# Designing a minibinder against a HEPN domain protein

A tryptophan, with its broad indole ring, sits in a helical part of this binding site, which also takes in strands and loops. The target is a Cthe-2314-like HEPN domain-containing protein from Bacillota, possibly just one domain of it, and the binder has 68 residues.

Target sequence: MSDVQIEGSFELLTQDEWDNYLGVNFFDNMNIGIERFGVSMNGFPDISHPRLAELIQDHNNKVGSLVITYALCRHYFDKGIPDDPWYISPGKEGQSIQYFPNFKEEHWMRRYWFNYFSDTFYMKLSSVWDSIIEILNHYYSLDYPIKLGTRKKVIDWLDKNVKHIASIFKEIEQNQLYINAKDYRNRASHGTSAASVTNTIKSQKDVWTEVHDRDSNGNLRLDENNKPIMKKVKAKSVISMSVGNYTNVPTIMENMEKYSVYSGLKIQEIISLVSVKGK

Starting binder: SPPRRFRAFLRKSEDGNEFTFEIFGEDVTMTIIHTNSELEMDESIKLMKEELKEIFGDNIEVIVYRVN

In silico complex, binder last:
């Protein structure tokens, strides 16, 4: 039997749970009405700007995906994940902090799925903001290729040509909610969850270990007694260990909700200013 | 005294060359990543357990969960 089990598979939410979680107002201001750009829905598709309509549809689809991810994250949060430290005691020669003093066996999979969906949420919210950049790139006919650095190019152009919109992006970049979200996202992309303790000790080394010697077909090589032959290989081992500091689960959840509200308001500010210019 | 308990969530990379352990202990969280094309899953698990013993001593208990 394998030492590895897959327990606590993704749980289906009940309809009532879906209705409750999807009924929140944190995302109300993230969707973009296509009519804001003079594209009428009332006259049956007057598609005078088909690429812009496509980009707005894609943006709104990303918001839908984000809300679903929030609901899944909230579901595991609401099940209860005790993660507060209750005990700080210096050892004889050092500090000892007991994280998770009330954490029990039943909480392992809740914590795993919460971390998974919170990491996913912050990455998806970054994609929602990228879609705003794509809309601006197209609306102003900048046509920068979509790649690393395009956000900066669009914002730099706005700073020279539509300064009031550029000022909004600069304000966002100074907001603590944005800074926290960016840090969280960057940690997730480097293999460290934001739900983990943030003060990381990292070690990278080569480790000699024994593996089974195998032929070119992958079959075990055997000695004269039909026993597996072992050989030593050098594996790269990267160990990241987090002690001392962490962002607790309630704080992550609160920041997620607050940053979503903030982001929606800023999206509406930007879109309102674009509509004025486009006349 | 009771052993230190760890729960490790194991992922194998798409190219098969990398094993990632997300590890939750009583007072620590860890990530261990092993990279070598000749390392199989059971050998990576054994190495991860040896690495935990080096850090925390021999009195440990590790339960491994396979994510993929």
């Amino acid at each position: 039997m394998s030492d590895v089990q897959i327990e606590g598979s993704f749980e289906l939410l009940t309809q009532d749970e879906w209705d409750n979680y999807l009924g929140v107002n944190f995302f109300d201001n993230m969707n973009i009405g296509i009519e804001r750009f003079g594209v009428s829905m009332n006259g049956f598709p007057d598609i005078s700007h088909p690429r812009l309509a496509e980009l707005i549809q894609d943006h709104n689809n990303k918001v839908g995906s984000l809300v679903i991810t929030y609901a899944l994250c909230r579901h595991y949060f609401d099940k209860g994940i005790p993660d507060d430290p209750w005990y700080i005691s210096p050892g004889k020669e050092g500090q000892s902090i007991q994280y998770f003093p009330n954490f029990k066996e039943e909480h392992w999979m809740r914590r795993y799925w919460f971390n998974y969906f919170s990491d996913t949420f912050y990455m998806k919210l970054s994609s929602v903001w990228d879609s705003i950049i794509e809309i601006l790139n197209h609306y102003y006919s900048l046509d920068y290729p979509i790649k690393l650095g395009t956000r900066k190019k669009v914002i730099d152009w706005l700073d020279k040509n539509v300064k009031h919109i550029a000022s909004i992006f600069k304000e966002i970049e100074q907001n603590q909610l944005y800074i926290n979200a960016k840090d969280y996202r960057n940690r997730a992309s480097h293999g460290t969850s934001a739900a983990s303790v943030t003060n990381t000790i990292k070690s990278q080394k080569d480790v000699w270990t024994e593996v089974h010697d195998r032929d070119s077909n992958g079959n075990l090589r055997l000695d004269e007694n039909n026993k597996p032959i072992m050989k030593k290989v050098k594996a790269k081992s990267v160990i990241s260990m987090s002690v001392g500091n962490y962002t607790n689960v309630p704080t992550i959840m609160e920041n997620m909700e607050k940053y979503s509200v903030y982001s929606g308001l800023k999206i509406q500010e930007i879109i309102s200013l674009v509509s004025v210019k486009g006349k | 005294s009771p052993p230190r308990r760890f729960r490790a969530f194991l992922r194998k990379s798409e190219d098969g060359n990398e094993f990632t352990f997300e590890i939750f202990g009583e007072d620590v969280t860890m990530t261990i990543i092993h990279t070598n094309s000749e390392l199989e899953m059971d050998e990576s698990i054994k190495l991860m357990k040896e690495e935990l013993k080096e850090i925390f001593g021999d009195n440990i208990e590790v339960i491994v969960y396979r994510v993929n």

Every structure and binding effect here is computed, and none is measured in a laboratory.

The tryptophan is the target's W108, which meets binder F24. The binder's third strand pairs backbone to backbone with the target strand from K236 to S242, and its helix lies alongside. Each mutant is compared with the parent, the best design so far. Substitutions always refer to the binder.

## E22T + I55L

Problem: What follows from threonine in the second strand and leucine in the helix?

Solution: Predicted binding is essentially unchanged, and the parent stays. E22 has no steady partner, whereas T22 rests on target Y99. L55 presses on target I239, which I55 only grazes. The pose shifts, and the added contacts bring no net benefit.

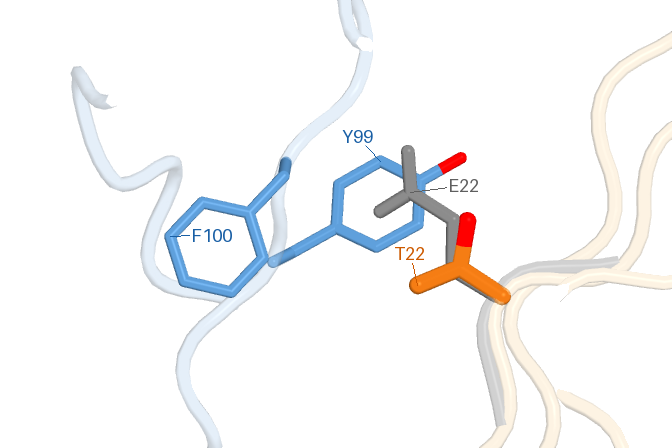
E22T near target Y99 and F100, with the old binder overlaid on the new pose, the old side chain gray, the new orange and target residues blue. Here and below, any dashes link polar atoms that lie close in one sampled model; the description keeps to bonds found in a majority of the models.

## E51I + R66Y

Problem: How does the binder fare without a helix charge and a fourth-strand charge?

Solution: Predicted binding is greatly reduced, with no reliable pose. In the parent, E51 hydrogen-bonds to target S237 and lies against I239, while R66 has no steady contact. Isoleucine cannot make that bond, a plausible cause, though the substitutions are not separated.

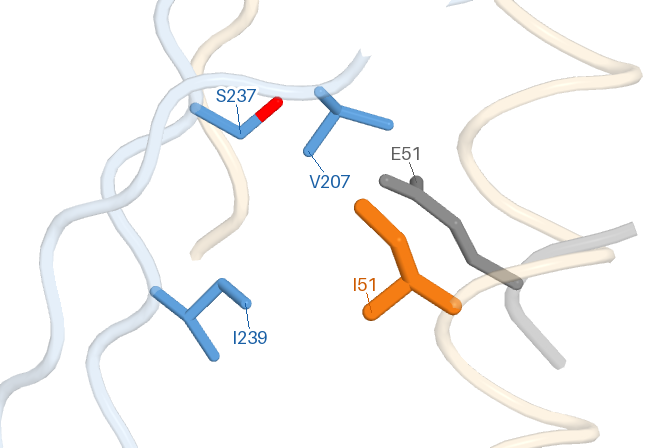
E51I beside target V207, S237 and I239.

## T31L + I32E

Problem: What happens when third-strand neighbours become leucine and glutamate?

Solution: This mutant is far inferior by the score and cannot be placed confidently. T31 pairs with the backbone of target S240, and I32 sits against target I239. A charge beside that nonpolar residue could be costly, as could leucine's weaker preference for strands.

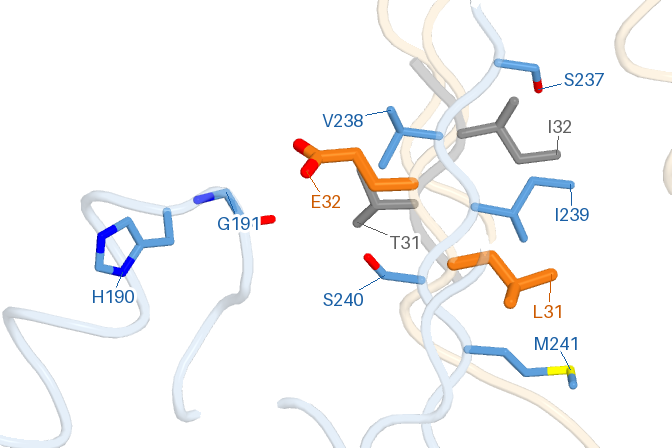
T31L + I32E overlaid on the parent's pose, near target G191, I239 and S240.

## T29Y + E54R

Problem: What do a ring in the third strand and a charge reversal in the helix do?

Solution: Predicted binding is sharply reduced, and no dependable pose emerges. T29 pairs with the backbone of target S242, and E54 forms a salt bridge with target K205. Arginine may repel that lysine, or tyrosine may crowd the strand.

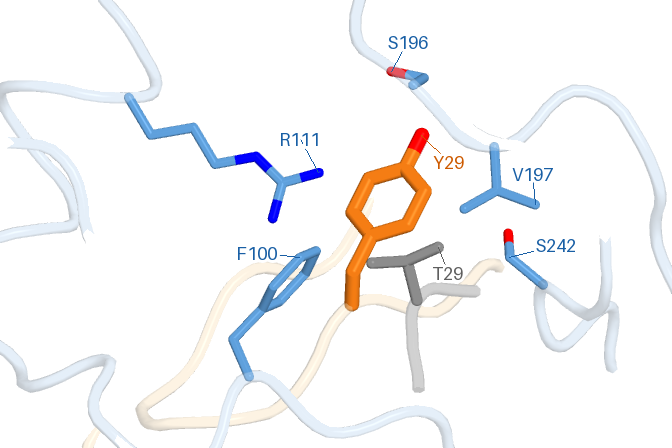
T29Y among target F100, R111, V197 and S242.

## E22T + M30A

Problem: How does threonine at 22 fare alongside a shorter side chain in the third strand?

Solution: Predicted binding is improved, and both substitutions are carried forward. T22, replacing the unengaged glutamate, lies on target Y112, and A30 keeps methionine's contact with target M241. Binder E26 gains a backbone bond to target Y99, while binder V28 and I55 reach target V243 and M241, respectively. Less bulk may let the surfaces settle together, but neither substitution is tested alone.

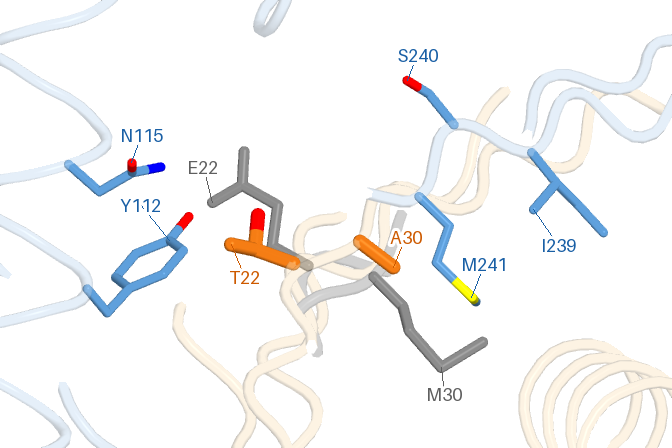
M30A + E22T with target Y112, N115, I239 and M241.

## R7I + E51H

Problem: What comes of isoleucine in the first strand and histidine in the helix?

Solution: By the score, the mutant is far inferior. R7 forms a salt bridge with target E105 and lies on W108; I7 does neither. H51 preserves glutamate's contacts with target S237 and I239. The pose shifts, and binder T22 leaves target Y112. The missing arginine is a likely cause, although the loss of negative charge at 51 may also count.

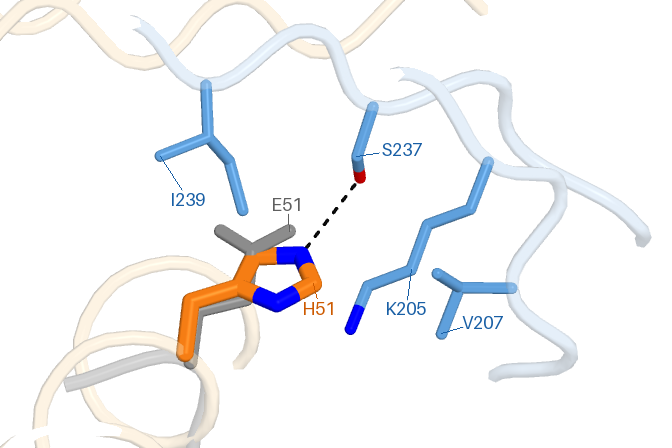
E51H beside target K205, V207, S237 and I239.

## T29I + I33T

Problem: What if threonine and isoleucine trade places along the third strand?

Solution: The mutant is superior by the score and becomes the parent. I29 retains the backbone bond to target S242 and adds packing against Y99 and F100, rings that should suit a nonpolar side chain. T33 pairs with target V238 just as I33 does. Binder F24 gains target Y112, while binder V28 loses target M241 and V243. The contacts point to I29, without isolating it.

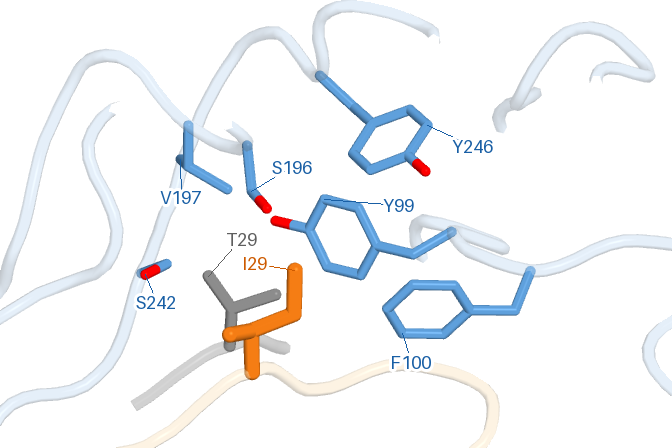
T29I among target Y99, F100, S242 and Y246.

## Y65F

Problem: Does a hydroxyl group in the fourth strand matter?

Solution: Predicted binding is greatly reduced. Y65 nestles against target I6 and M109 and hydrogen-bonds to E105, whereas F65 holds no steady contact. The pose shifts, binder R7 loses target E105 and W108, and binder F9 also leaves W108. The hydroxyl appears to anchor this side of the interface.

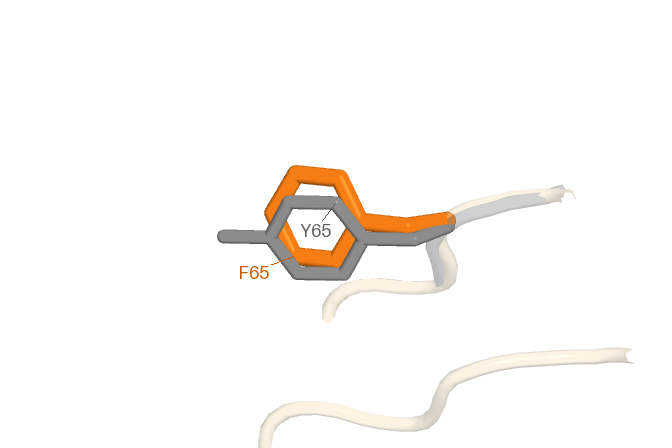
Y65F with the old binder overlaid on the new pose and no target residue near enough to draw.

## L39M + R66Y

Problem: How do methionine in a loop and tyrosine in the fourth strand compare with the parent?

Solution: Predicted binding is reduced. Either residue at 39 merely brushes target T209, V211 and A235. In this parent, R66 bonds to the backbone of target I6 and G8 and leans on V4. Y66 keeps the bonds but not the V4 contact, which may explain the decline.

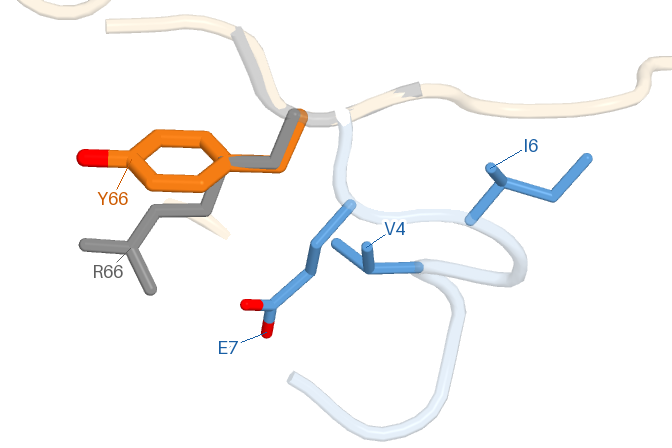
R66Y beside target V4, I6 and E7.

## F9M

Problem: What is the effect of a flexible chain in place of a first-strand ring?

Solution: The mutant proves far inferior by the score. F9 fits against target W108, M109 and Y112, but M9 meets I97 and Y99 instead. Binder T22 and F24 both lose target Y112. A flat, rigid ring probably organizes this aromatic cluster better than methionine can.

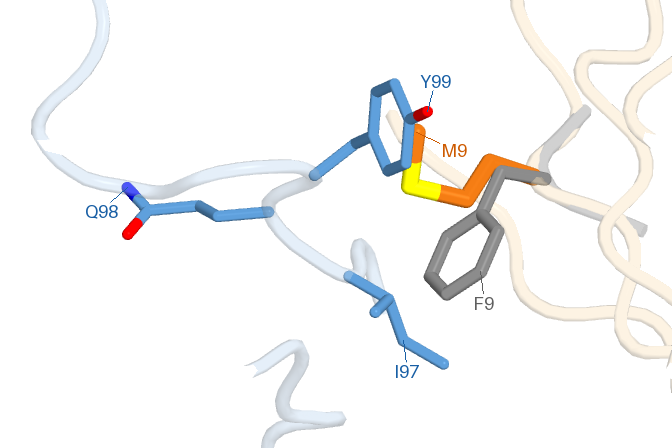
M9 of the F9M mutant near target I97, Q98 and Y99, with the old binder overlaid on the new pose.

## L47Q + I63L

Problem: What results from glutamine in the helix and leucine in the fourth strand?

Solution: A large reduction in binding is predicted. L47 touches target T209, while Q47 touches V207 instead. I63 rests on target I6, a contact L63 lacks, and binder I29 loses target Y99 and F100. Added polarity at 47 or altered branching at 63 could be responsible.

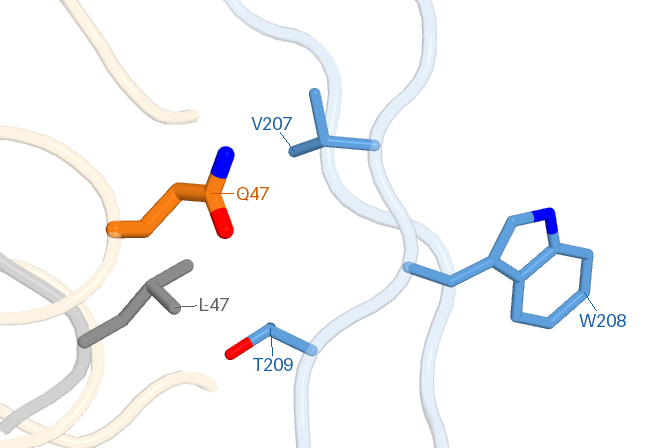
L47Q beside target V207, W208 and T209.

## E43Q + I63E

Problem: What if the helix loses an acid and the fourth strand gains one?

Solution: Predicted binding is strongly reduced. E43 lies on target V211 and hydrogen-bonds to both the side chain and backbone of H212; Q43 keeps only the side-chain bond. E63 loses target I6, and binder F9 leaves target W108. Both replacements of I63 give up I6, suggesting that isoleucine's shape matters, though each comes with another substitution.

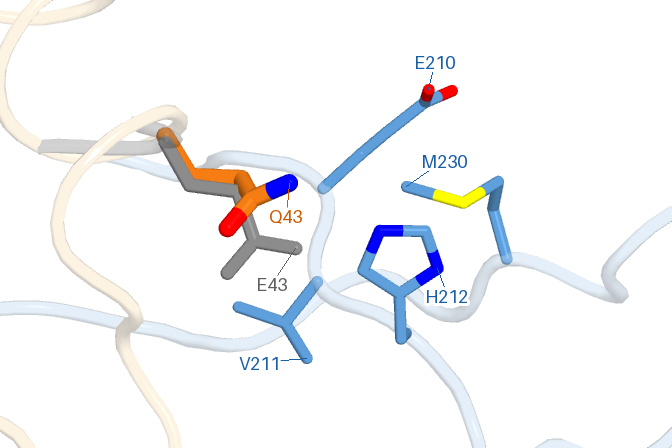
E43Q near target E210, V211 and H212, with the old binder overlaid on the new pose.

## A30G

Problem: What does removing a methyl group from the third strand do?

Solution: Predicted binding is about the same, so alanine stays. In this comparison both residues only skim target S240 and M241, leaving little to lose. Elsewhere, gains such as binder I23 meeting target M241 may offset lost salt bridges to target D3 and K205.

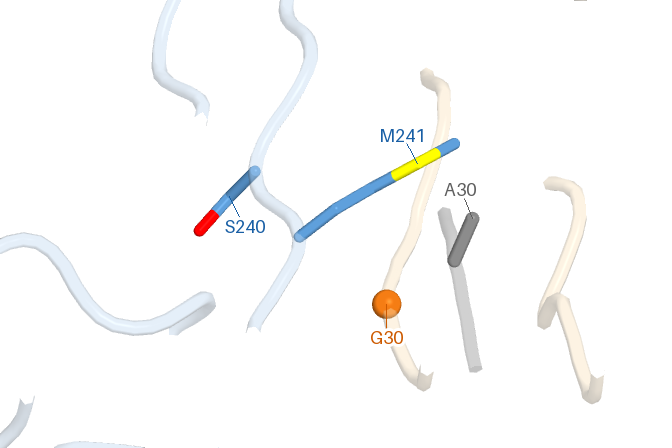
A30G beside target S240 and M241.

## T31I

Problem: How does isoleucine compare with threonine in the middle of the third strand?

Solution: It is far inferior by the score, with no trustworthy pose. Besides pairing with target S240, T31 hydrogen-bonds to the backbone of target G191. Isoleucine suits strands but is larger and lacks a hydroxyl. Together with the earlier leucine mutant, this suggests a need for a small polar side chain.

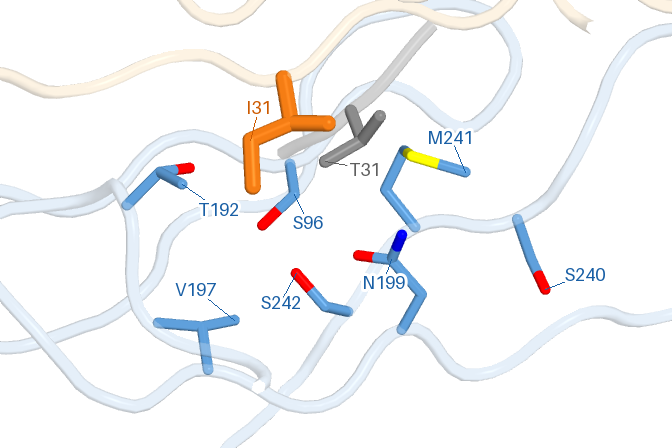
T31I among target T192, V197, N199 and S240.

## E51D

Problem: What happens when a helix acid is shortened by one carbon?

Solution: Predicted binding is improved, and the substitution is kept. D51 maintains glutamate's contacts with target S237 and I239 and adds a salt bridge to K205. The shorter chain seems to position its charge better, a charge the isoleucine and histidine mutants lack. Binder V28 regains target M241 and V243, while binder E43 loses its bonds to target H212.

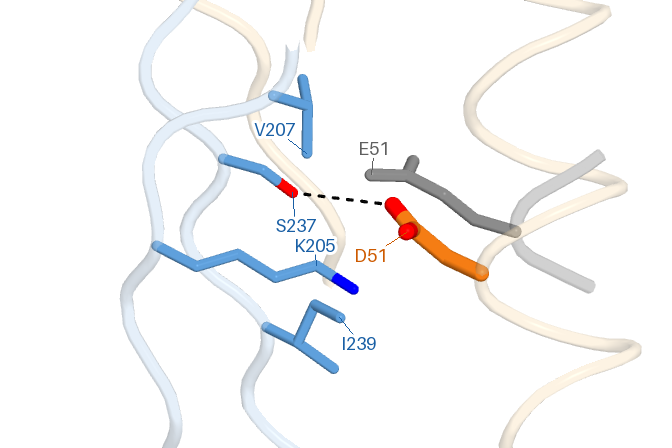
E51D beside target K205, V207, S237 and I239.

## The best design

The best design carries E22T + T29I + M30A + I33T + E51D. It is far superior to the start by the score, and its modelled interface is confident.

Final binder: SPPRRFRAFLRKSEDGNEFTFTIFGEDVIATITHTNSELEMDESIKLMKEDLKEIFGDNIEVIVYRVN

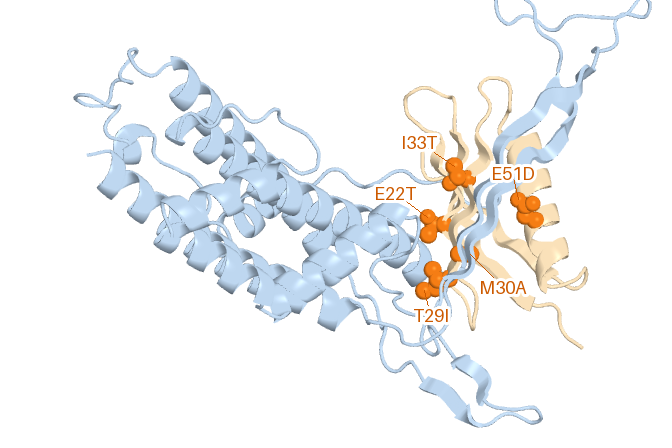
The final complex, with the target pale blue, the binder pale orange and side chains that differ from the start as orange spheres.

## What this target wants

The predictions favor a binder strand paired with target K236 to S242. Along it, they favor nonpolar I29 against target Y99 and F100, a small residue at 30, threonine at 31 for target G191, and nonpolar I32 against target I239.

On the target's helical surface, they favor aromatic F9 and F24 against W108 and Y112, with binder T22 alongside and binder R7 and Y65 bonding to target E105. The binder's fourth strand pairs with the target's N-terminal segment, and does best with I63 and R66 retained. In the binder's helix, acidic D51 and E54 suit target K205, and nonpolar L47 suits target V207 and T209.

The clearest things to avoid, each tested alone, are removing the hydroxyl at 65, replacing the ring at 9 with methionine, and putting isoleucine at 31. Paired substitutions also caution, less firmly, against a charge at 32, loss of arginine at 7, and loss of the acids at 51 and 54.